# Side-chain changes at the interface of a nanobody and a DUF4325 protein

The target was the DUF4325 domain-containing protein of *Pedobacter kyungheensis*: MDMRFTITVSLQGPGEKKTTYGRFCIGDDKNIAMEIFSRLSGKPENDSGFALIMEFFEEVMGLPVPCGRLYCALGELKENIAFISKEIFRIANLENKDIAPLS

The starting nanobody, numbered sequentially, was: QVQLQESGGGLVQPGGSLTLSCAASGYTSSINAMGWFRQAPGKENEGVAAISFRFRTITYADSVKGRFTISRDNAKDTVYLRMNSLKPEDTAIYYCASGNDVPGSPFGPWYWGQGTQVTVSS

The predicted pose of the binder on its target:
Amino acid sequence: MDMRFTITVSLQGPGEKKTTYGRFCIGDDKNIAMEIFSRLSGKPENDSGFALIMEFFEEVMGLPVPCGRLYCALGELKENIAFISKEIFRIANLENKDIAPLS
Amino acid sequence: QVQLQESGGGLVQPGGSLTLSCAASGYTSSINAMGWFRQAPGKENEGVAAISFRFRTITYADSVKGRFTISRDNAKDTVYLRMNSLKPEDTAIYYCASGNDVPGSPFGPWYWGQGTQVTVSS
Repeated sequence: MDMRFTITVSLQGPGEKKTTYGRFCIGDDKNIAMEIFSRLSGKPENDSGFALIMEFFEEVMGLPVPCGRLYCALGELKENIAFISKEIFRIANLENKDIAPLS
Repeated sequence: QVQLQESGGGLVQPGGSLTLSCAASGYTSSINAMGWFRQAPGKENEGVAAISFRFRTITYADSVKGRFTISRDNAKDTVYLRMNSLKPEDTAIYYCASGNDVPGSPFGPWYWGQGTQVTVSS
């Protein structure tokens, strides 16, 4: 799977420090990647109390450029990770000639 | 539509410095990021540095970290690339590019400038 688009999971600490804990490679199809990110739960702005951040990056000629950001509650992060994991598996199965979908 | 004009390229000795600038014009209110990209002779394009206007973040390629600095004019619509400690492998055509919104989406097209030559040679 190409790493054109990624979603990261980070904690934002005091003084603008951010620690990235996870990275999902979601392929090279912009429309699929945008659809996945658009279905994640979270707020576009930090309105207090949120420190968990999911960011969507486009890699432009090897350079990661942020394209989206969501501030997530812990429960939202859990659901988002589960959803991303399922979508990555679904896409891999549909693109793999040797593992044909049942339908 | 956005137009980008690069300037500041030239010939410099190894270890020298140059500052590139990129002025944007047209529908510049749609710009959400700007960056510098380069193509060396016989090589593919590679990203050098980018700045996100929306998120106020800066990204560098590993090959230029610590030597190059991207910055944005306070009036916006212009970005700079200060290149220090230049090496022969930095020789390339440097392109400015902008990432733009479209209505309802931050995932619009990238526009590219015409490029400016940087040559690092003894």

All structures and outcomes were computed, reflecting how a structure prediction model judged each interface rather than any measurement.

## The CDR2 and CDR3 contacts

The first design, A33F/T59W, was predicted to be deleterious relative to the starting nanobody, which served as the baseline. F33 reached target V65 more fully than alanine had. However, W59 kept only the packing on target P64, losing threonine's contact with L63 and its hydrogen bond to the P64 backbone. These losses may have outweighed the gain.

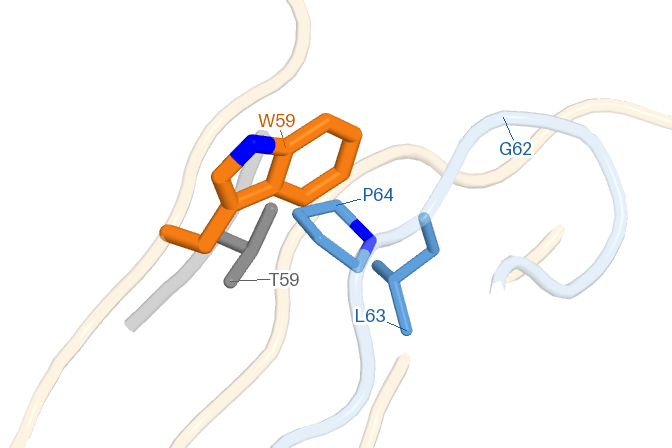
T59W beside target G62, L63 and P64, with the old side chain in gray, the new in orange and target residues in blue. In every panel, a dashed line is a polar contact in that particular model; the text counts only contacts that most of the models share.

T59Y/G108R was predicted to be strongly deleterious. It again removed the hydrogen-bonding threonine, along with a CDR3 glycine whose backbone bonded to target K30. The model could not place this variant reliably, so neither change could be singled out.

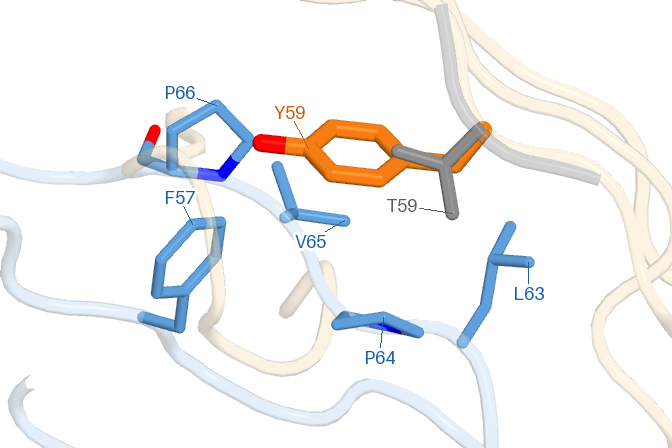
T59Y laid onto the baseline pose, near target F57 and L63 to P66.

For R54S/F107Y/W110V, the prediction was deleterious. In the baseline, binder R54 only grazed target C67, whereas F107 lay against target K30, M34, F56 and C67, and binder W110 covered V60 and V65. No dependable pose emerged, although valine would plausibly cover less of that nonpolar surface.

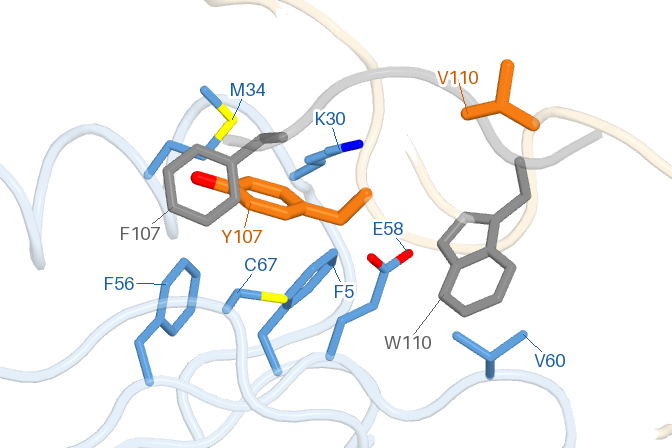
F107Y/W110V laid onto the baseline pose, near target K30, M34, F56, V60 and C67.

F55Y/W110M was predicted to be strongly deleterious. Binder F55 had rested along target P66, C67, G68 and R69. The design added a hydroxyl to this ring and removed the broad indole at 110, but its uncertain placement left the cause unresolved.

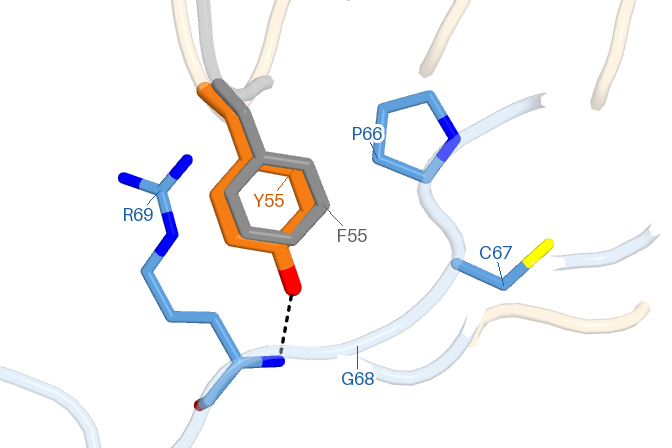
F55Y beside target P66 to R69.

The CDR2 pair S52D/T57S was predicted to be deleterious. Binder S52 had packed against target P66, while T57 brushed P66 and R69. A carboxylate beside a nonpolar proline ring may be costly to desolvate, though there was no trustworthy pose to confirm this.

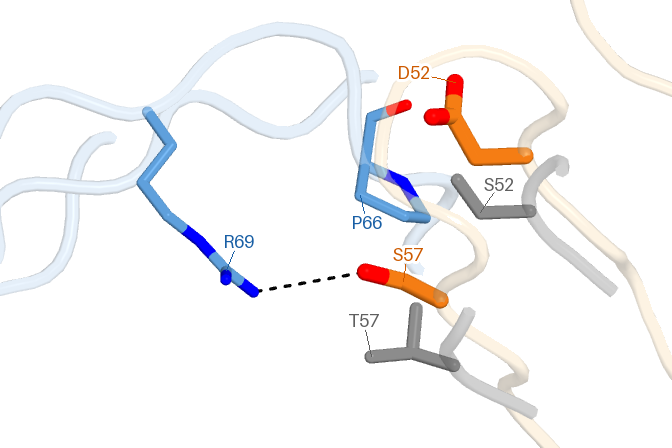
S52D/T57S beside target P66 and R69.

A50F/F55Q gave a strongly deleterious prediction. It put a bulky ring where binder A50 had met target L63, and a polar amide where F55 had lain along target P66 to R69. With the new geometry undetermined, crowding and lost packing were both possible causes.

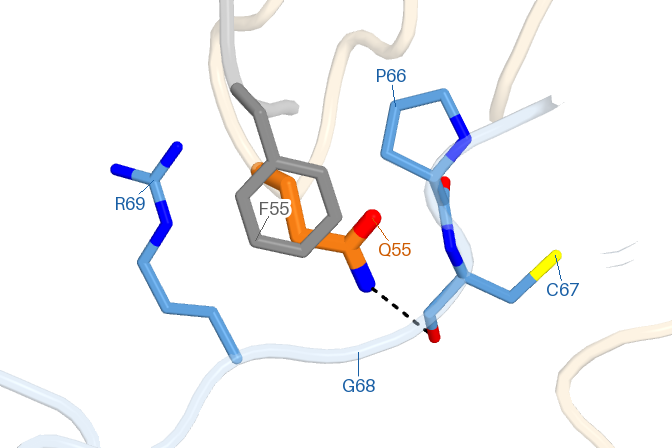
F55Q beside target P66 to R69.

F55R/T59S was also predicted to be strongly deleterious and could not be placed with confidence. Arginine may have brought a like charge near target R69, while serine kept threonine's hydroxyl but lacked its methyl group for packing near target L63 and P64.

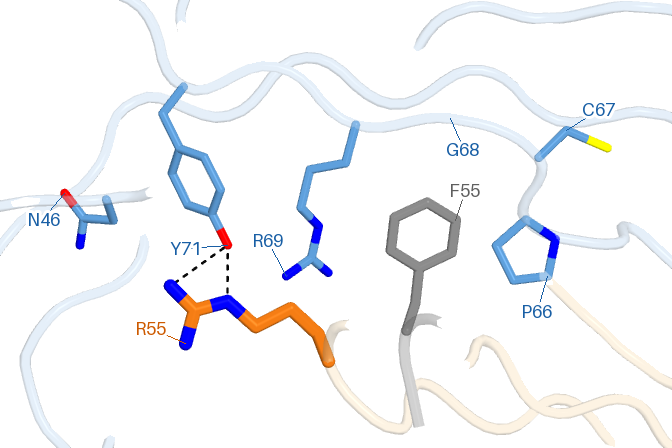
F55R with target N46, P66 to R69 and Y71.

Combining S52T/T59G/G108R was predicted to be strongly deleterious. The original residues had contacted target P66, P64 and K30, respectively, but the new contacts could not be established. Glycine at 59 offered no side chain for bonding or packing, which may have contributed.

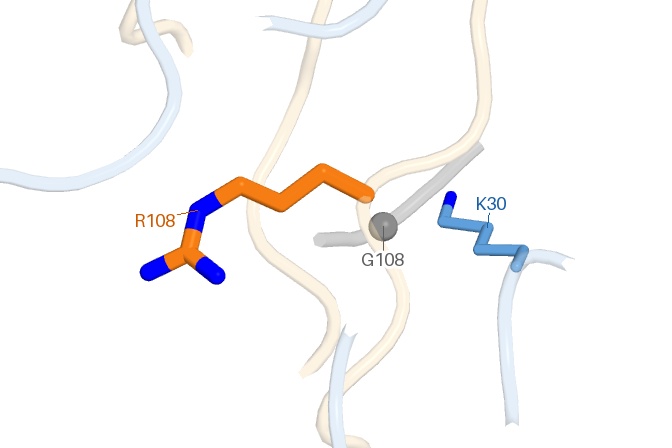
G108R laid onto the baseline pose, beside target K30.

## CDR3 and the surface around target K30

F107W/W110V was predicted to be deleterious. The nanobody shifted, and W107 left the site around target K30 and M34 for V60 and V65, which binder W110 had formerly covered. V110 made no persistent contact. The rearrangement suggested that this valine pair favored a large nonpolar partner.

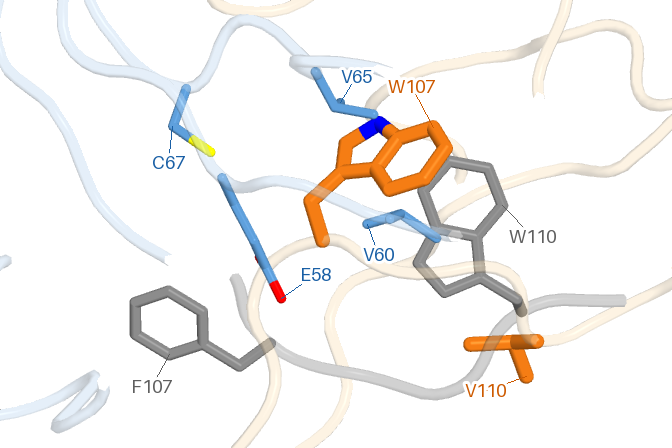
F107W/W110V near target E58, V60, V65 and C67, with the old binder laid onto the new pose.

R56I/G108W was predicted to be beneficial and became the baseline. Binder R56 had lacked a stable partner, whereas I56 hydrogen-bonded through its backbone to target R69. W108 kept the backbone bond to target K30 and added packing against that lysine, whose long aliphatic stem suits an indole.

Elsewhere, binder N32 gained a hydrogen bond to the target C67 backbone, T57 gained one to target E55, and A50 met target V65. Packing was lost between T59 and target L63, and between F107 and target F56. The benefit could have come from either change or both.

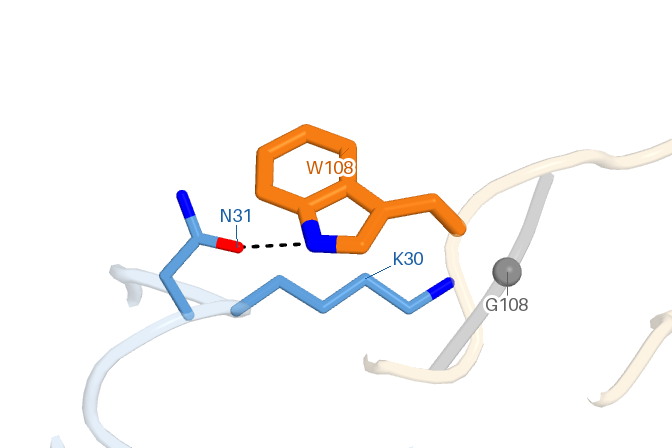
G108W near target K30 and N31, with the old binder laid onto the new pose.

Against this baseline, N32D/A50V/F107G was predicted to be deleterious. V50 reached target L63 as well as V65, but G107 scarcely met target K30. D32 lost the bond to the target C67 backbone, perhaps because aspartate lacks asparagine's amide donor. Binder F37, S52 and T57 also lost interactions with target L63, P66 and E55, respectively.

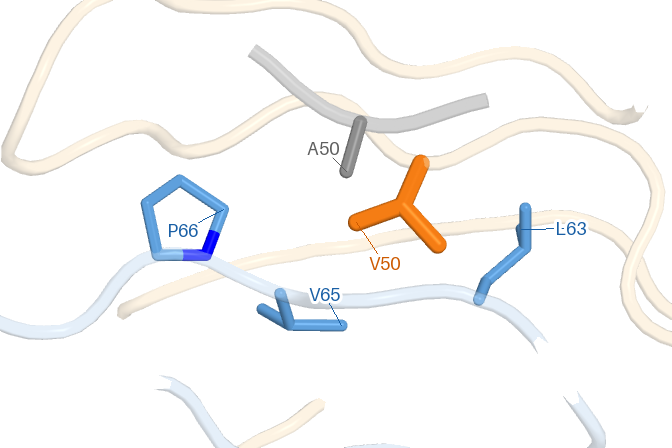
A50V beside target L63, V65 and P66.

The prediction for S52P/F107L/W108R was beneficial, and all three changes were carried forward. R108 preserved tryptophan's interactions with target K30, packed against C67 and formed a salt bridge with E58, a pattern suited to a long side chain with a charged tip. P52 lay against target P66, as serine had, and may have stiffened CDR2, where I56 and T57 gained packing on target E16 and E55. These gains apparently offset L107 making no lasting contact and binder F37 leaving target L63.

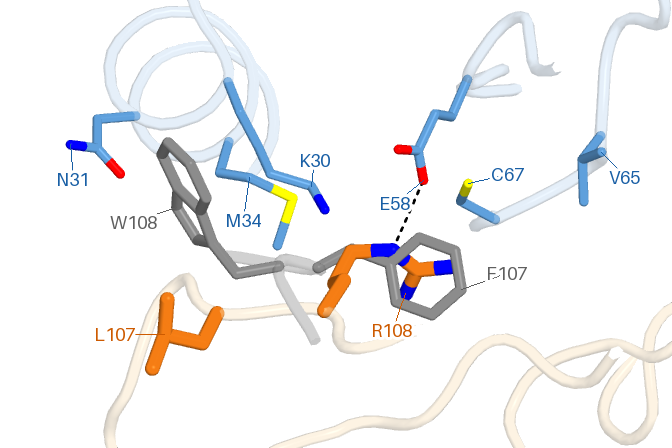
F107L/W108R among target K30, N31, M34, E58, V65 and C67.

## CDR2 and the target strands

N32S/P52G/F55L was predicted to be strongly deleterious. S32 lost the hydrogen bond to the target C67 backbone, G52 hardly reached target P66, and L55 retained only target G68 from the stretch that phenylalanine had covered. Binder I56 and T57 also lost their contacts with target E16 and E55, consistent with smaller side chains seating the loop less well.

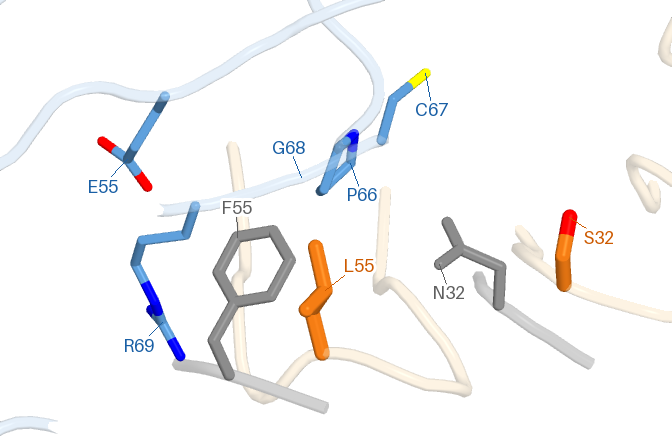
N32S/F55L near target E55 and P66 to R69.

F55I/T57Y likewise gave a strongly deleterious prediction. I55 kept target P66 and C67 but not G68 or R69. Y57 packed on target P66 and R69 and bonded to Y71, giving up threonine's hydrogen bonds to target E55 and R69. Although binder T59 regained target L63, N32 and R108 lost interactions with target C67, and I56 with E16. The larger residue at 57 may have displaced its neighbors.

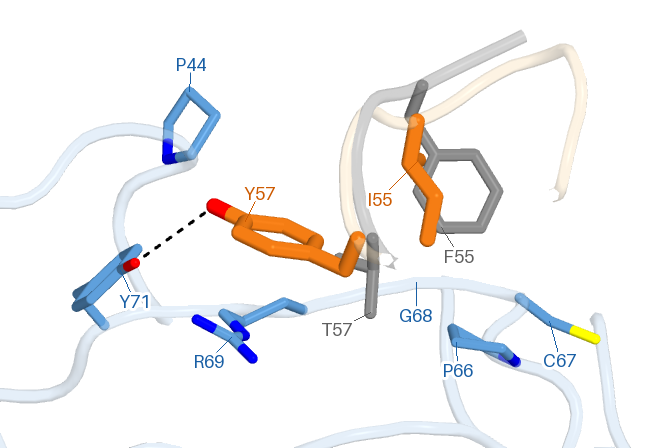
F55I/T57Y near target P66 to R69 and Y71, with the old binder laid onto the new pose.

A33V/P52S/I56R was predicted to be deleterious. V33 packed against target V65 and P66, which alanine had only grazed, S52 still met P66, and binder P106 gained target M34. However, R56 found no stable partner where isoleucine had contacted target E16 and R69, and T57 stopped packing on target E55.

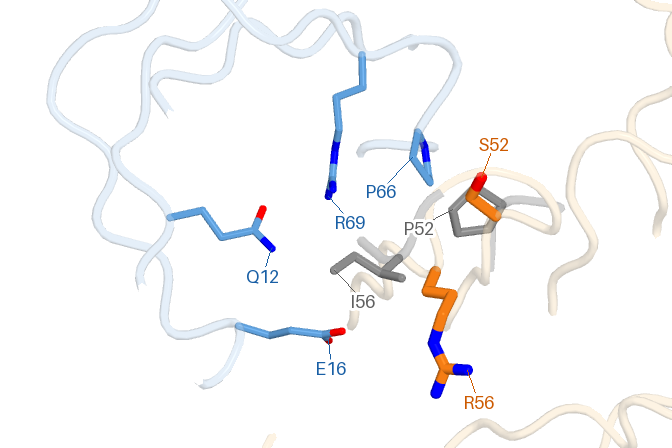
P52S/I56R with target Q12, E16, P66 and R69.

A33V/I56R was predicted to be beneficial and became the baseline. V33 packed against target V65, and R56 now formed a salt bridge with target E16. Binder T57 gained a hydrogen bond to target K18 and P106 met target M34, while T59 lost its packing on target P64. Because this design differed from the preceding one only at 52, the pair isolated an advantage of proline over serine in this background. Proline probably held CDR2 so that arginine could reach the glutamate.

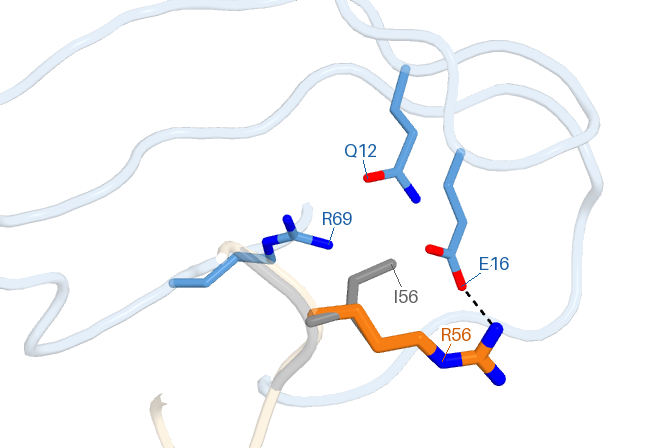
I56R with target Q12, E16 and R69.

P52D/P109E was predicted to be strongly deleterious. D52 still touched target P66, and neither residue at 109 engaged the target consistently. Binder L107 gained packing on target K30 and R108 bonded to the P66 backbone, but N32 lost its bond to target C67 and F55 lifted off P66 and C67. Replacing both prolines with acidic residues may therefore have acted indirectly, through loop shape.

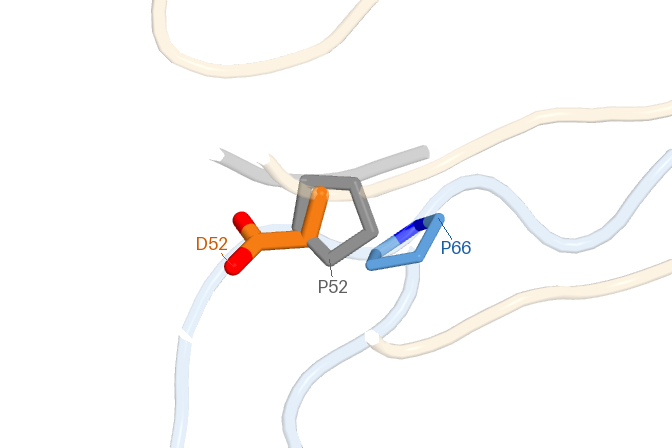
P52D beside target P66.

## The interface as a whole

The best design was the one produced by A33V/I56R. With position 56 restored to arginine, it differed from the start by A33V/S52P/F107L/G108R, a combination predicted to be strongly beneficial.

Its sequence was: QVQLQESGGGLVQPGGSLTLSCAASGYTSSINVMGWFRQAPGKENEGVAAIPFRFRTITYADSVKGRFTISRDNAKDTVYLRMNSLKPEDTAIYYCASGNDVPGSPLRPWYWGQGTQVTVSS

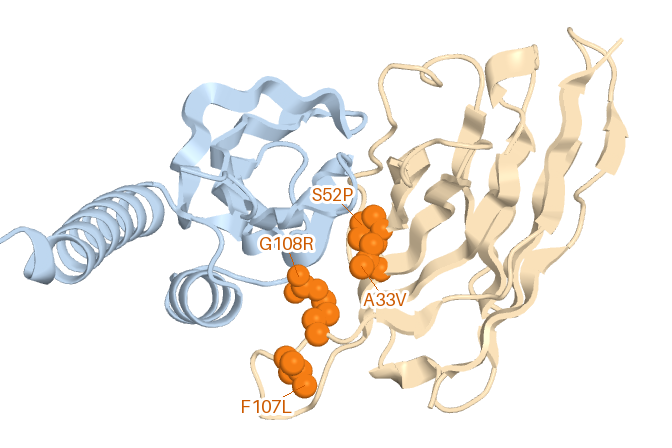
The final complex, with the target in pale blue, the binder in pale orange and side chains that differ from the start as orange spheres.

The predictions favored nonpolar coverage of the target from V60 to R69. Binder F37, W110 and W112 covered the V60 and M61 end, V33 and A50 met V65, P52 met P66, and the flat ring of F55 spanned P66 to R69. Hydrogen bonds tied binder G47, T59 and N32 to the target backbone, while the small polar T57 linked target K18, E55 and R69. Arginines at 56 and 108 complemented target E16 and E58, the former apparently supported by proline at 52.

The predictions disfavored every design that replaced binder N32, F55, T57, T59 or W110, or put aspartate at 52. Those changes always came with others, so their individual costs remained uncertain. The firmest warning concerned F55, as every design lacking it was predicted to be strongly deleterious.